A phenylalanine at the end of a helix is the only aromatic residue in this site on a MarR family winged helix-turn-helix transcriptional regulator from Micrococcaceae. The binder is a nanobody, numbered sequentially along its chain. Every structure and effect on binding here is a computed, presumably reasonable guess, not a measurement.

Target: MATPQDRQLVDQWRGIQSTYFRTAAAIDRALESKFSIGLTEFEILDLVAESTDAACRMKQLGERTPMTQSAMSKVVDRLDKAGLISRQSCEDDRRSLFLELTDAGRALHREAAIEHRALLRENLGND

Starting nanobody: EVQLVESGGGLVQAGGSLRLSCVASGIIVSKSFLAWYRQPPGNERDWVATIPRDLTYYADSVKGRFTVSRDNAKNTLYLQMNSLEPEDTATYYCWDLKYEIWGQGTLVTVSS

The predicted pose of the binder on its target:
Amino acid sequence: MATPQDRQLVDQWRGIQSTYFRTAAAIDRALESKFSIGLTEFEILDLVAESTDAACRMKQLGERTPMTQSAMSKVVDRLDKAGLISRQSCEDDRRSLFLELTDAGRALHREAAIEHRALLRENLGND
Amino acid sequence: EVQLVESGGGLVQAGGSLRLSCVASGIIVSKSFLAWYRQPPGNERDWVATIPRDLTYYADSVKGRFTVSRDNAKNTLYLQMNSLEPEDTATYYCWDLKYEIWGQGTLVTVSS
Repeated sequence: MATPQDRQLVDQWRGIQSTYFRTAAAIDRALESKFSIGLTEFEILDLVAESTDAACRMKQLGERTPMTQSAMSKVVDRLDKAGLISRQSCEDDRRSLFLELTDAGRALHREAAIEHRALLRENLGND
Repeated sequence: EVQLVESGGGLVQAGGSLRLSCVASGIIVSKSFLAWYRQPPGNERDWVATIPRDLTYYADSVKGRFTVSRDNAKNTLYLQMNSLEPEDTATYYCWDLKYEIWGQGTLVTVSS
């Protein structure tokens, strides 16, 4: 009773999972080896680095990540304690966080992004 | 089971030098992301330095005066503090990113 269309959807889903897990593991290993940070830490740094709106970057970050707000807040806490990002109040909404990279965060992000993009090209190529 | 133990604090005169140690157990210092913090009396903890692998970053207030190094054989992180000022008076802590563990701290007092 399984339709060919259902089999195709399952195969497609398994392909997406395989590509994701392989790629994420490769990036996580490389970042841990060279910088002692994980993929999750880097992804938050990367999102902060690309944000151009300084008004309330925490809101924008929450919209661009699949993480829960609780999980994201914990990663932001770790990166703040690591000296890689800083928190400031938003001028438009004093209860919202404004996030920016520190000098250390920018320097680390620059080097880690080279590894990240290279592994994306290698693993997300035409398969 | 993961522990960080700071030592080497004490009383020193302005202009002097002191070296702090952070001895780790349950983690390997050379593979860890570590940071130094300090907490002046009655104030919040302030970031001092961040040590991912082969990179080291310093707060502006300590650049050129403080240097981080490692001794892998002793599984120890060091903070060499030179040209000390009374404003450097604080309890100094090391911290690990992966386990989010603080040491107990070591007190540094810089007298004028």

That phenylalanine, target F35, meets R53 and L55 of the binder's CDR2. Binder Y37, W95 and W102 gather around target K81, while binder E100 forms a salt bridge with target R78. Each trial edits the reference, the best design so far.

## Trial 1: L55I, L97Q

What follows from pairing L55I in CDR2 with L97Q in CDR3? Predicted binding is greatly reduced. The leucines rest against target F35 and R78, respectively, and the variant cannot be placed reliably. Reshaping one greasy contact while making the other polar may be too disruptive.

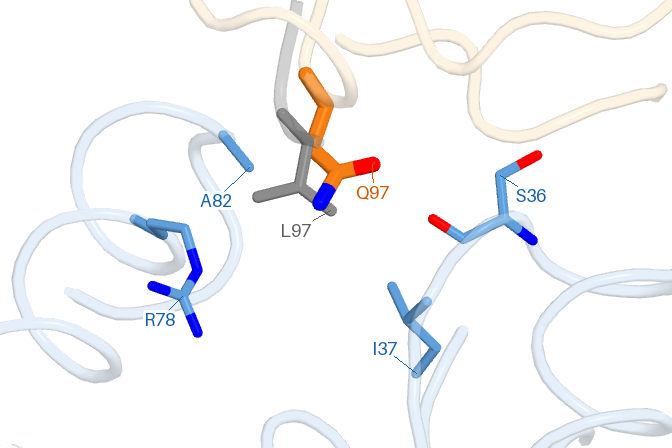
L97Q near target I37, R78 and A82, with the old side chain gray, the new one orange and target residues blue. Throughout, dashed lines are the polar contacts of just the one model drawn; a bond that most other predictions lack is treated as absent in the text.

## Trial 2: L55I, Y57D

Suppose L55I comes with Y57D, also in CDR2? The design is far inferior by the score, and its position is uncertain. Binder Y57 normally covers target A104 and A107, a nonpolar patch that probably offers a charged aspartate little.

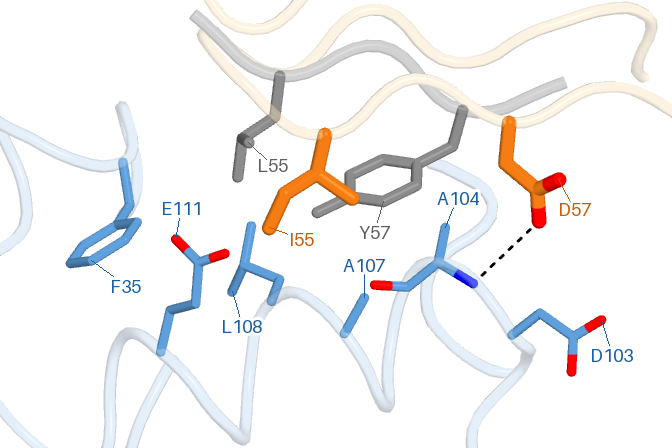
Y57D and L55I beside target F35, A104, A107 and L108.

## Trial 3: A35P, Y57L

How does the binder fare with A35P in CDR1 and Y57L? Predicted affinity is much lower. Binder A35 only grazes target K81, whereas the proline presses on A82, and L57 keeps target A104 but loses A107. Binder T50 and R53 also lose hydrogen bonds to the backbone of target A82 and E32, suggesting a wider shift in the fit.

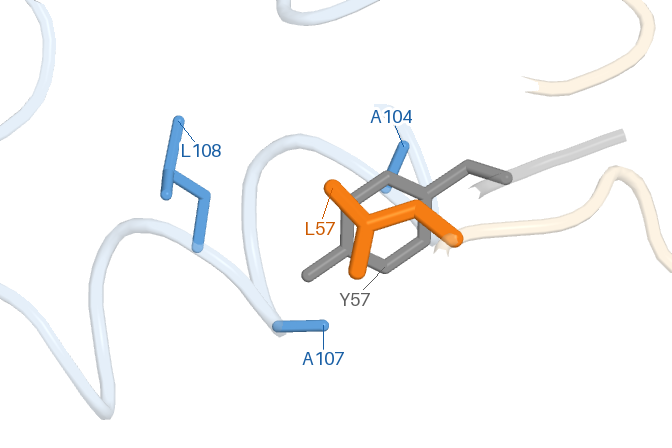
Y57L with target A104, A107 and L108.

## Trial 4: F33R, T50I

What about F33R in CDR1 with T50I in CDR2? The pair is expected to hurt badly, and no dependable arrangement emerges. Arginine brings charge where binder F33 meets the largely nonpolar patch of target S36, I37, A82 and L84. Isoleucine lacks the hydroxyl that T50 offers the backbone of target A82. Either could explain the loss.

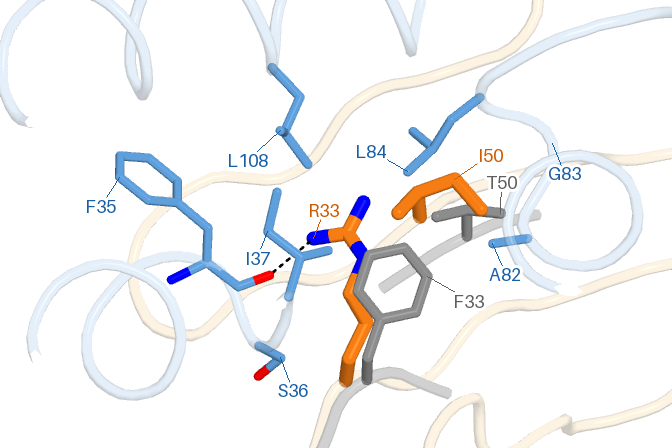
F33R and T50I among target S36, I37, A82 and L84.

## Trial 5: P52L, L97Y

Does P52L in CDR2, joined by L97Y, help or hurt? The variant is predicted to bind far more weakly. In the reference, binder P52 brushes target F35 and L97 leans on target R78. The new complex is too uncertain to show which replacement is at fault.

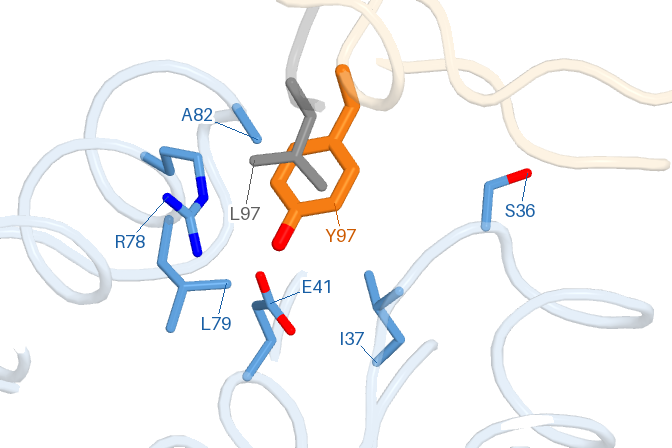
L97Y near target I37, E41, R78 and L79.

## Trial 6: L55Y, Y57T

What if L55Y and Y57T move the aromatic ring along CDR2? Predicted affinity is sharply lower, with no trustworthy placement. Tyrosine may crowd the spot where leucine meets target F35, and threonine may be too short to cover target A104 and A107.

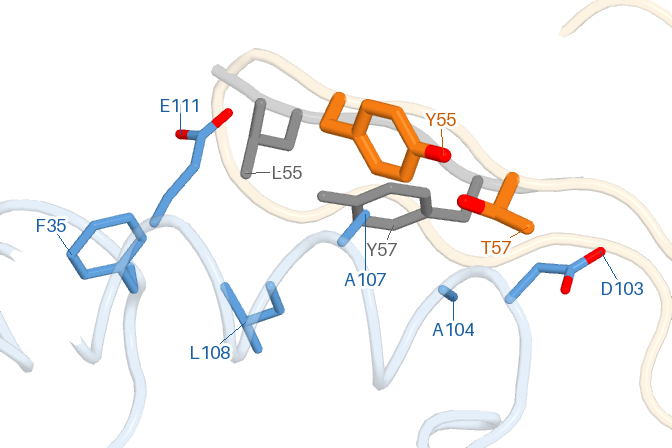
Y57T and L55Y with target F35, A104, A107 and E111.

## Trial 7: F33L, K98R

Where do F33L and the CDR3 edit K98R lead? Predicted binding is improved, and both edits enter the reference. L33 only skims the target residues that F33 lay against, along with target F35, and binder position 98 makes no lasting contact before or after. A smaller hydrophobic side chain might ease the fit, but the contacts do not explain the gain.

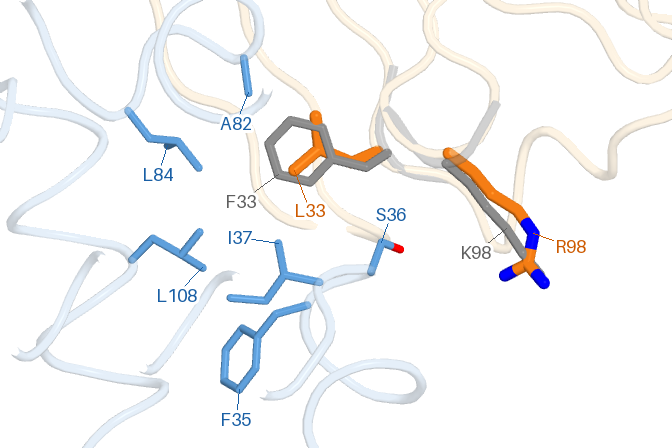
F33L and K98R, shown with target F35, S36, I37, A82 and L84.

## Trial 8: L33F, Y57F, W95F

How do the phenylalanines of L33F, Y57F and, in CDR3, W95F compare? They are far inferior by the score. F33 recovers its old contacts, but F57 misses target L108, which Y57 reaches in this reference. W95 spans target R78, K81 and A82, while F95 keeps only K81, and binder W102 loses that lysine. The broader tryptophan ring may therefore matter.

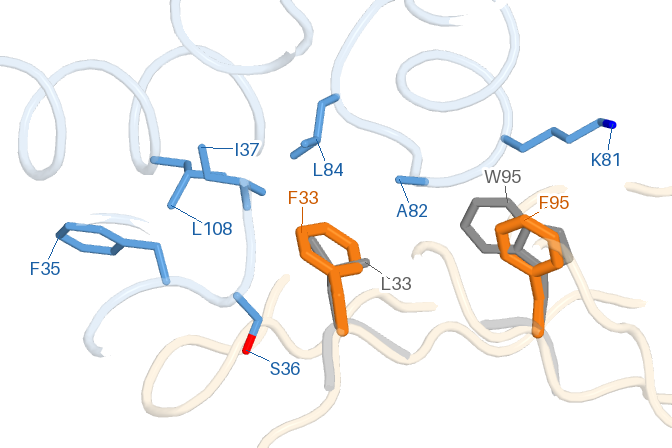
L33F and W95F beside target I37, K81, A82 and L84.

## Trial 9: L33W, T50N

What does L33W do alongside T50N? Predicted binding is heavily reduced, leaving the binder's position unresolved. Tryptophan may be too bulky where leucine lightly touches target I37 and L84, and asparagine, though polar, may not reproduce threonine's hydrogen bond to target A82.

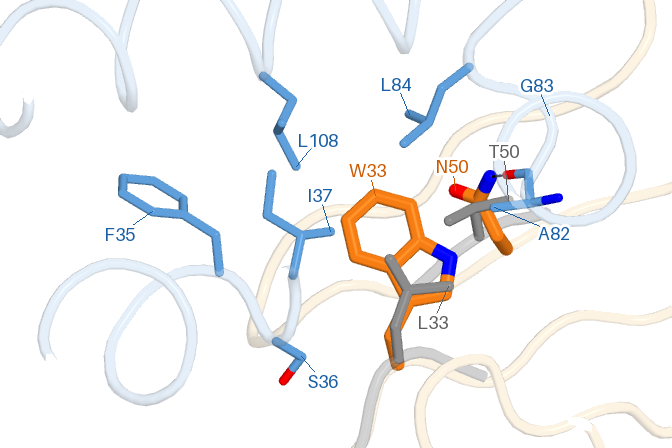
L33W and T50N near target I37, A82, G83 and L84.

## Trial 10: T50Q, R53N

And if CDR2 takes amides through T50Q and R53N? The design is predicted to bind much more weakly, without a reliable geometry. The edits put at risk T50's bond to target A82, as well as R53's bond to the backbone of target S33 and its packing along S33, K34 and F35.

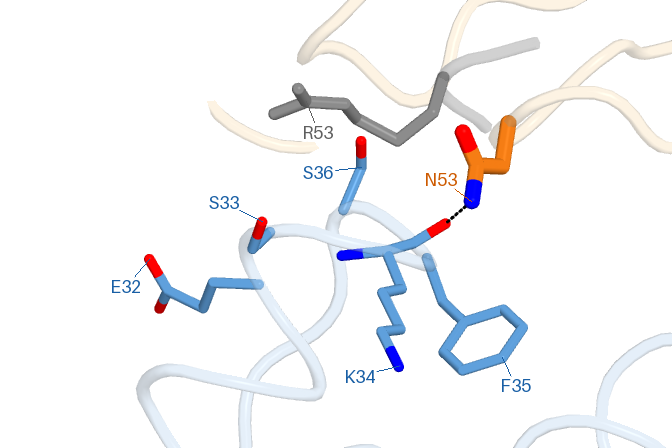
R53N alongside target S33, K34, F35 and S36.

## Trial 11: I28T, L55G, Y57F

What comes of I28T in CDR1 with L55G and Y57F? Predicted affinity is lower. Binder position 28 has no steady contact either way. Glycine removes the side chain that meets target F35, binder P52 and R53 also leave that ring, and F57 lacks the contact with target L108. Binder L33 gains target A82, apparently too little compensation.

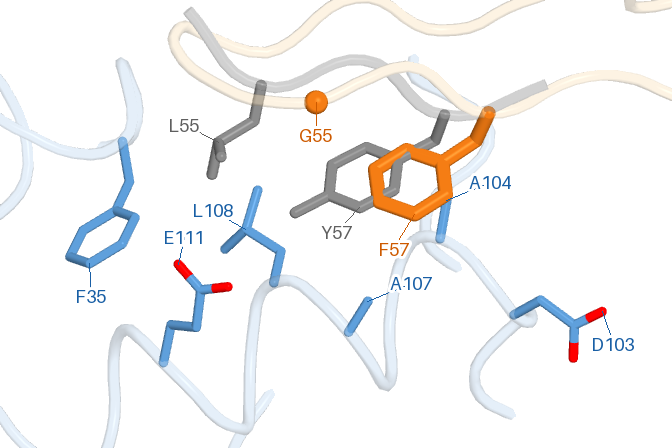
Y57F and L55G with target F35, A104, A107 and L108.

## Trial 12: R53G, Y57F, L97F

How does Y57F fare with R53G and L97F instead? This design is superior by the score and becomes the reference. Where L97 meets only target R78, F97 also reaches E41, L79 and A82. G53 gives up arginine's contacts but bonds through its backbone to target S36. F57 retains target A104, A107 and L108, and binder P52 and L55 now reach L108 too.

The wider packing of F97 is a plausible cause, though no edit is isolated. Tyrosine here belonged to a much poorer design, perhaps because of its hydroxyl or the accompanying P52L.

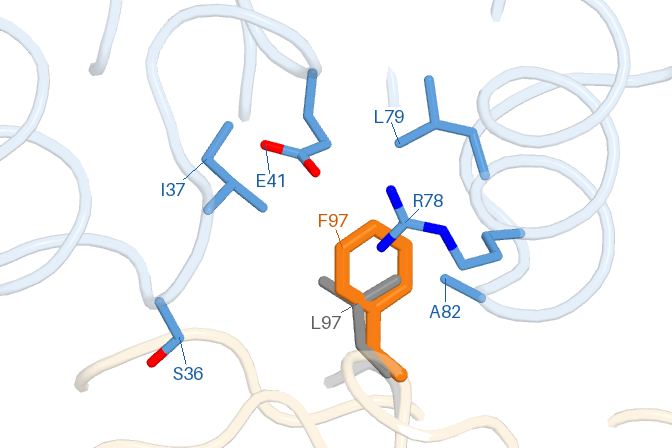
L97F among target E41, R78, L79 and A82.

## Trial 13: P52H, E100W

What happens with P52H and, in CDR3, E100W? They are expected to hurt greatly, and the complex cannot be modelled with confidence. Histidine may crowd proline's place against target L108, while tryptophan removes a negative charge beside target R78.

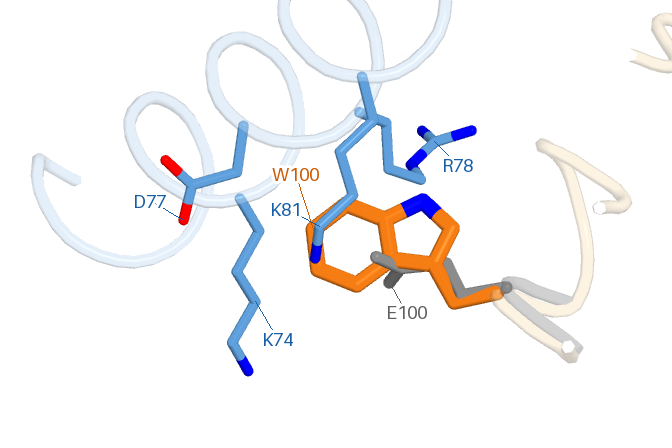
E100W, laid onto the earlier design's pose, near target D77, R78 and K81.

## Trial 14: P52A, E100D

Suppose the same positions take P52A and E100D? The variant is predicted to bind more tightly, so both edits are carried forward. D100 still lies against target R78 and adds a salt bridge to K81, which may outweigh repulsion from nearby D77. A52 touches target L108 more lightly than proline does, possibly letting its neighbours settle. Binder L55 gains target E111 and F97 gains target I37, although G53 loses its hydrogen bond and T50 its packing on target A82.

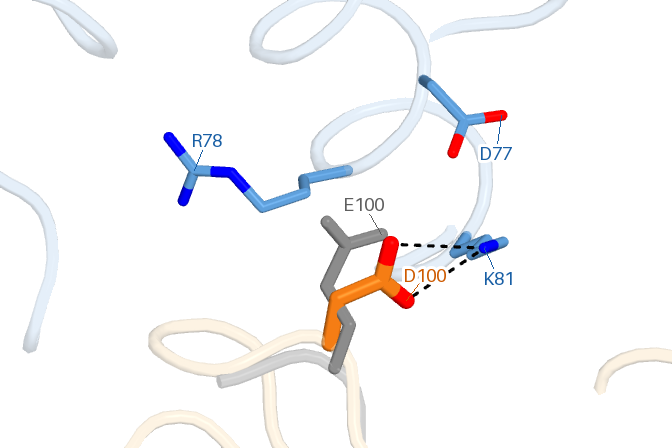
E100D with target D77, R78 and K81.

## Trial 15: K31L, L33I, A52L

What is the effect of K31L and L33I in CDR1, together with A52L? Predicted affinity is far lower. Binder position 31 keeps its hydrogen bond to target S36, which needs only the binder's backbone. I33 meets target S36 instead of A82. L52 presses on target L108 while binder L55 loses L108 and E111, as though displaced, and binder W47 leaves target G83.

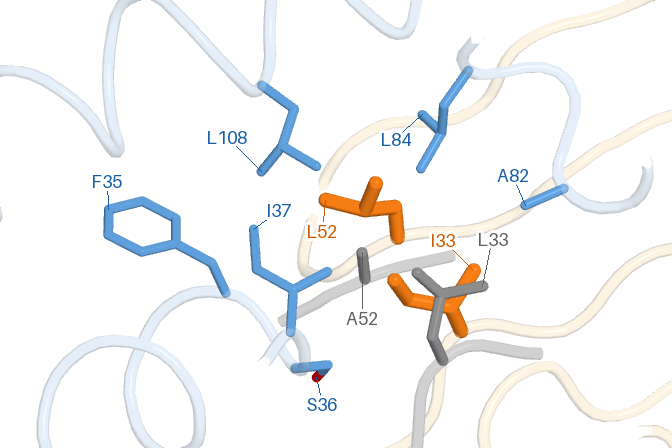
L33I and A52L near target S36, A82 and L108.

## Trial 16: S32N, L33V

How do the CDR1 neighbours S32N and L33V perform? Predicted binding is reduced, and the reference stands. Binder position 32 only grazes target S36 in either form. Valine, like isoleucine, trades target A82 for S36, and binder F97 loses target I37. Branching close to the backbone may suit position 33 poorly.

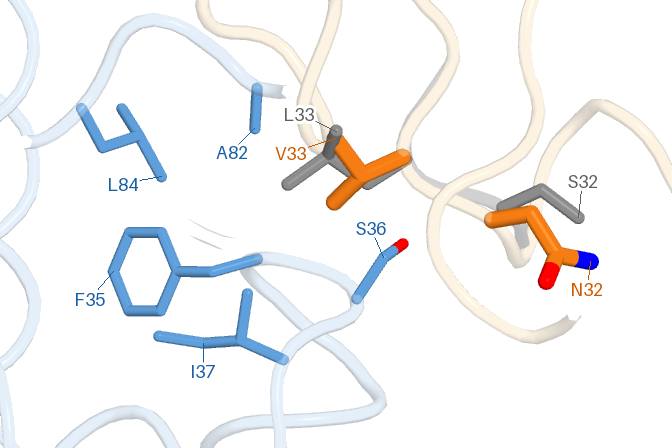
L33V and S32N beside target S36, I37 and A82.

## What this target wants

The best design comes from trial 14 and is far superior to the start by the score. It carries F33L, P52A, R53G, Y57F, L97F, K98R and E100D, and its interface is confidently predicted.

Final nanobody: EVQLVESGGGLVQAGGSLRLSCVASGIIVSKSLLAWYRQPPGNERDWVATIAGDLTFYADSVKGRFTVSRDNAKNTLYLQMNSLEPEDTATYYCWDFRYDIWGQGTLVTVSS

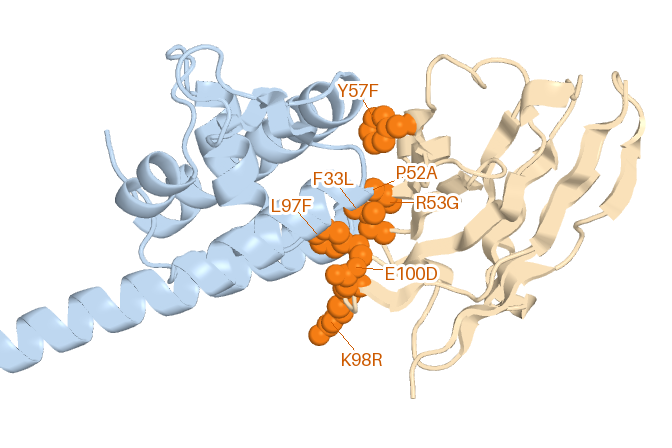
The whole final complex, with the target pale blue, the binder pale orange and side chains that differ from the start as orange spheres.

The predictions favor aromatic cover for the target helix bearing R78, K81 and A82, supplied by binder Y37, W95, F97 and W102, with a short acid at binder position 100 pairing with K81. They also favor leucine at binder position 55 against target F35 and L108, and a ring at 57 over target A104 and A107. Binder Y37 and T50 offer hydroxyls to the target backbone, while the backbone of binder K31 bonds to target S36.

Elsewhere on the binder, modest size appears preferable: leucine at 33, alanine at 52 and glycine at 53. The predictions discourage bulk at 52, replacing T50, L55 or W95, losing the ring at 57, and charge, large rings or early branching at 33. Because every edit comes with others, these preferences are inferences from combinations.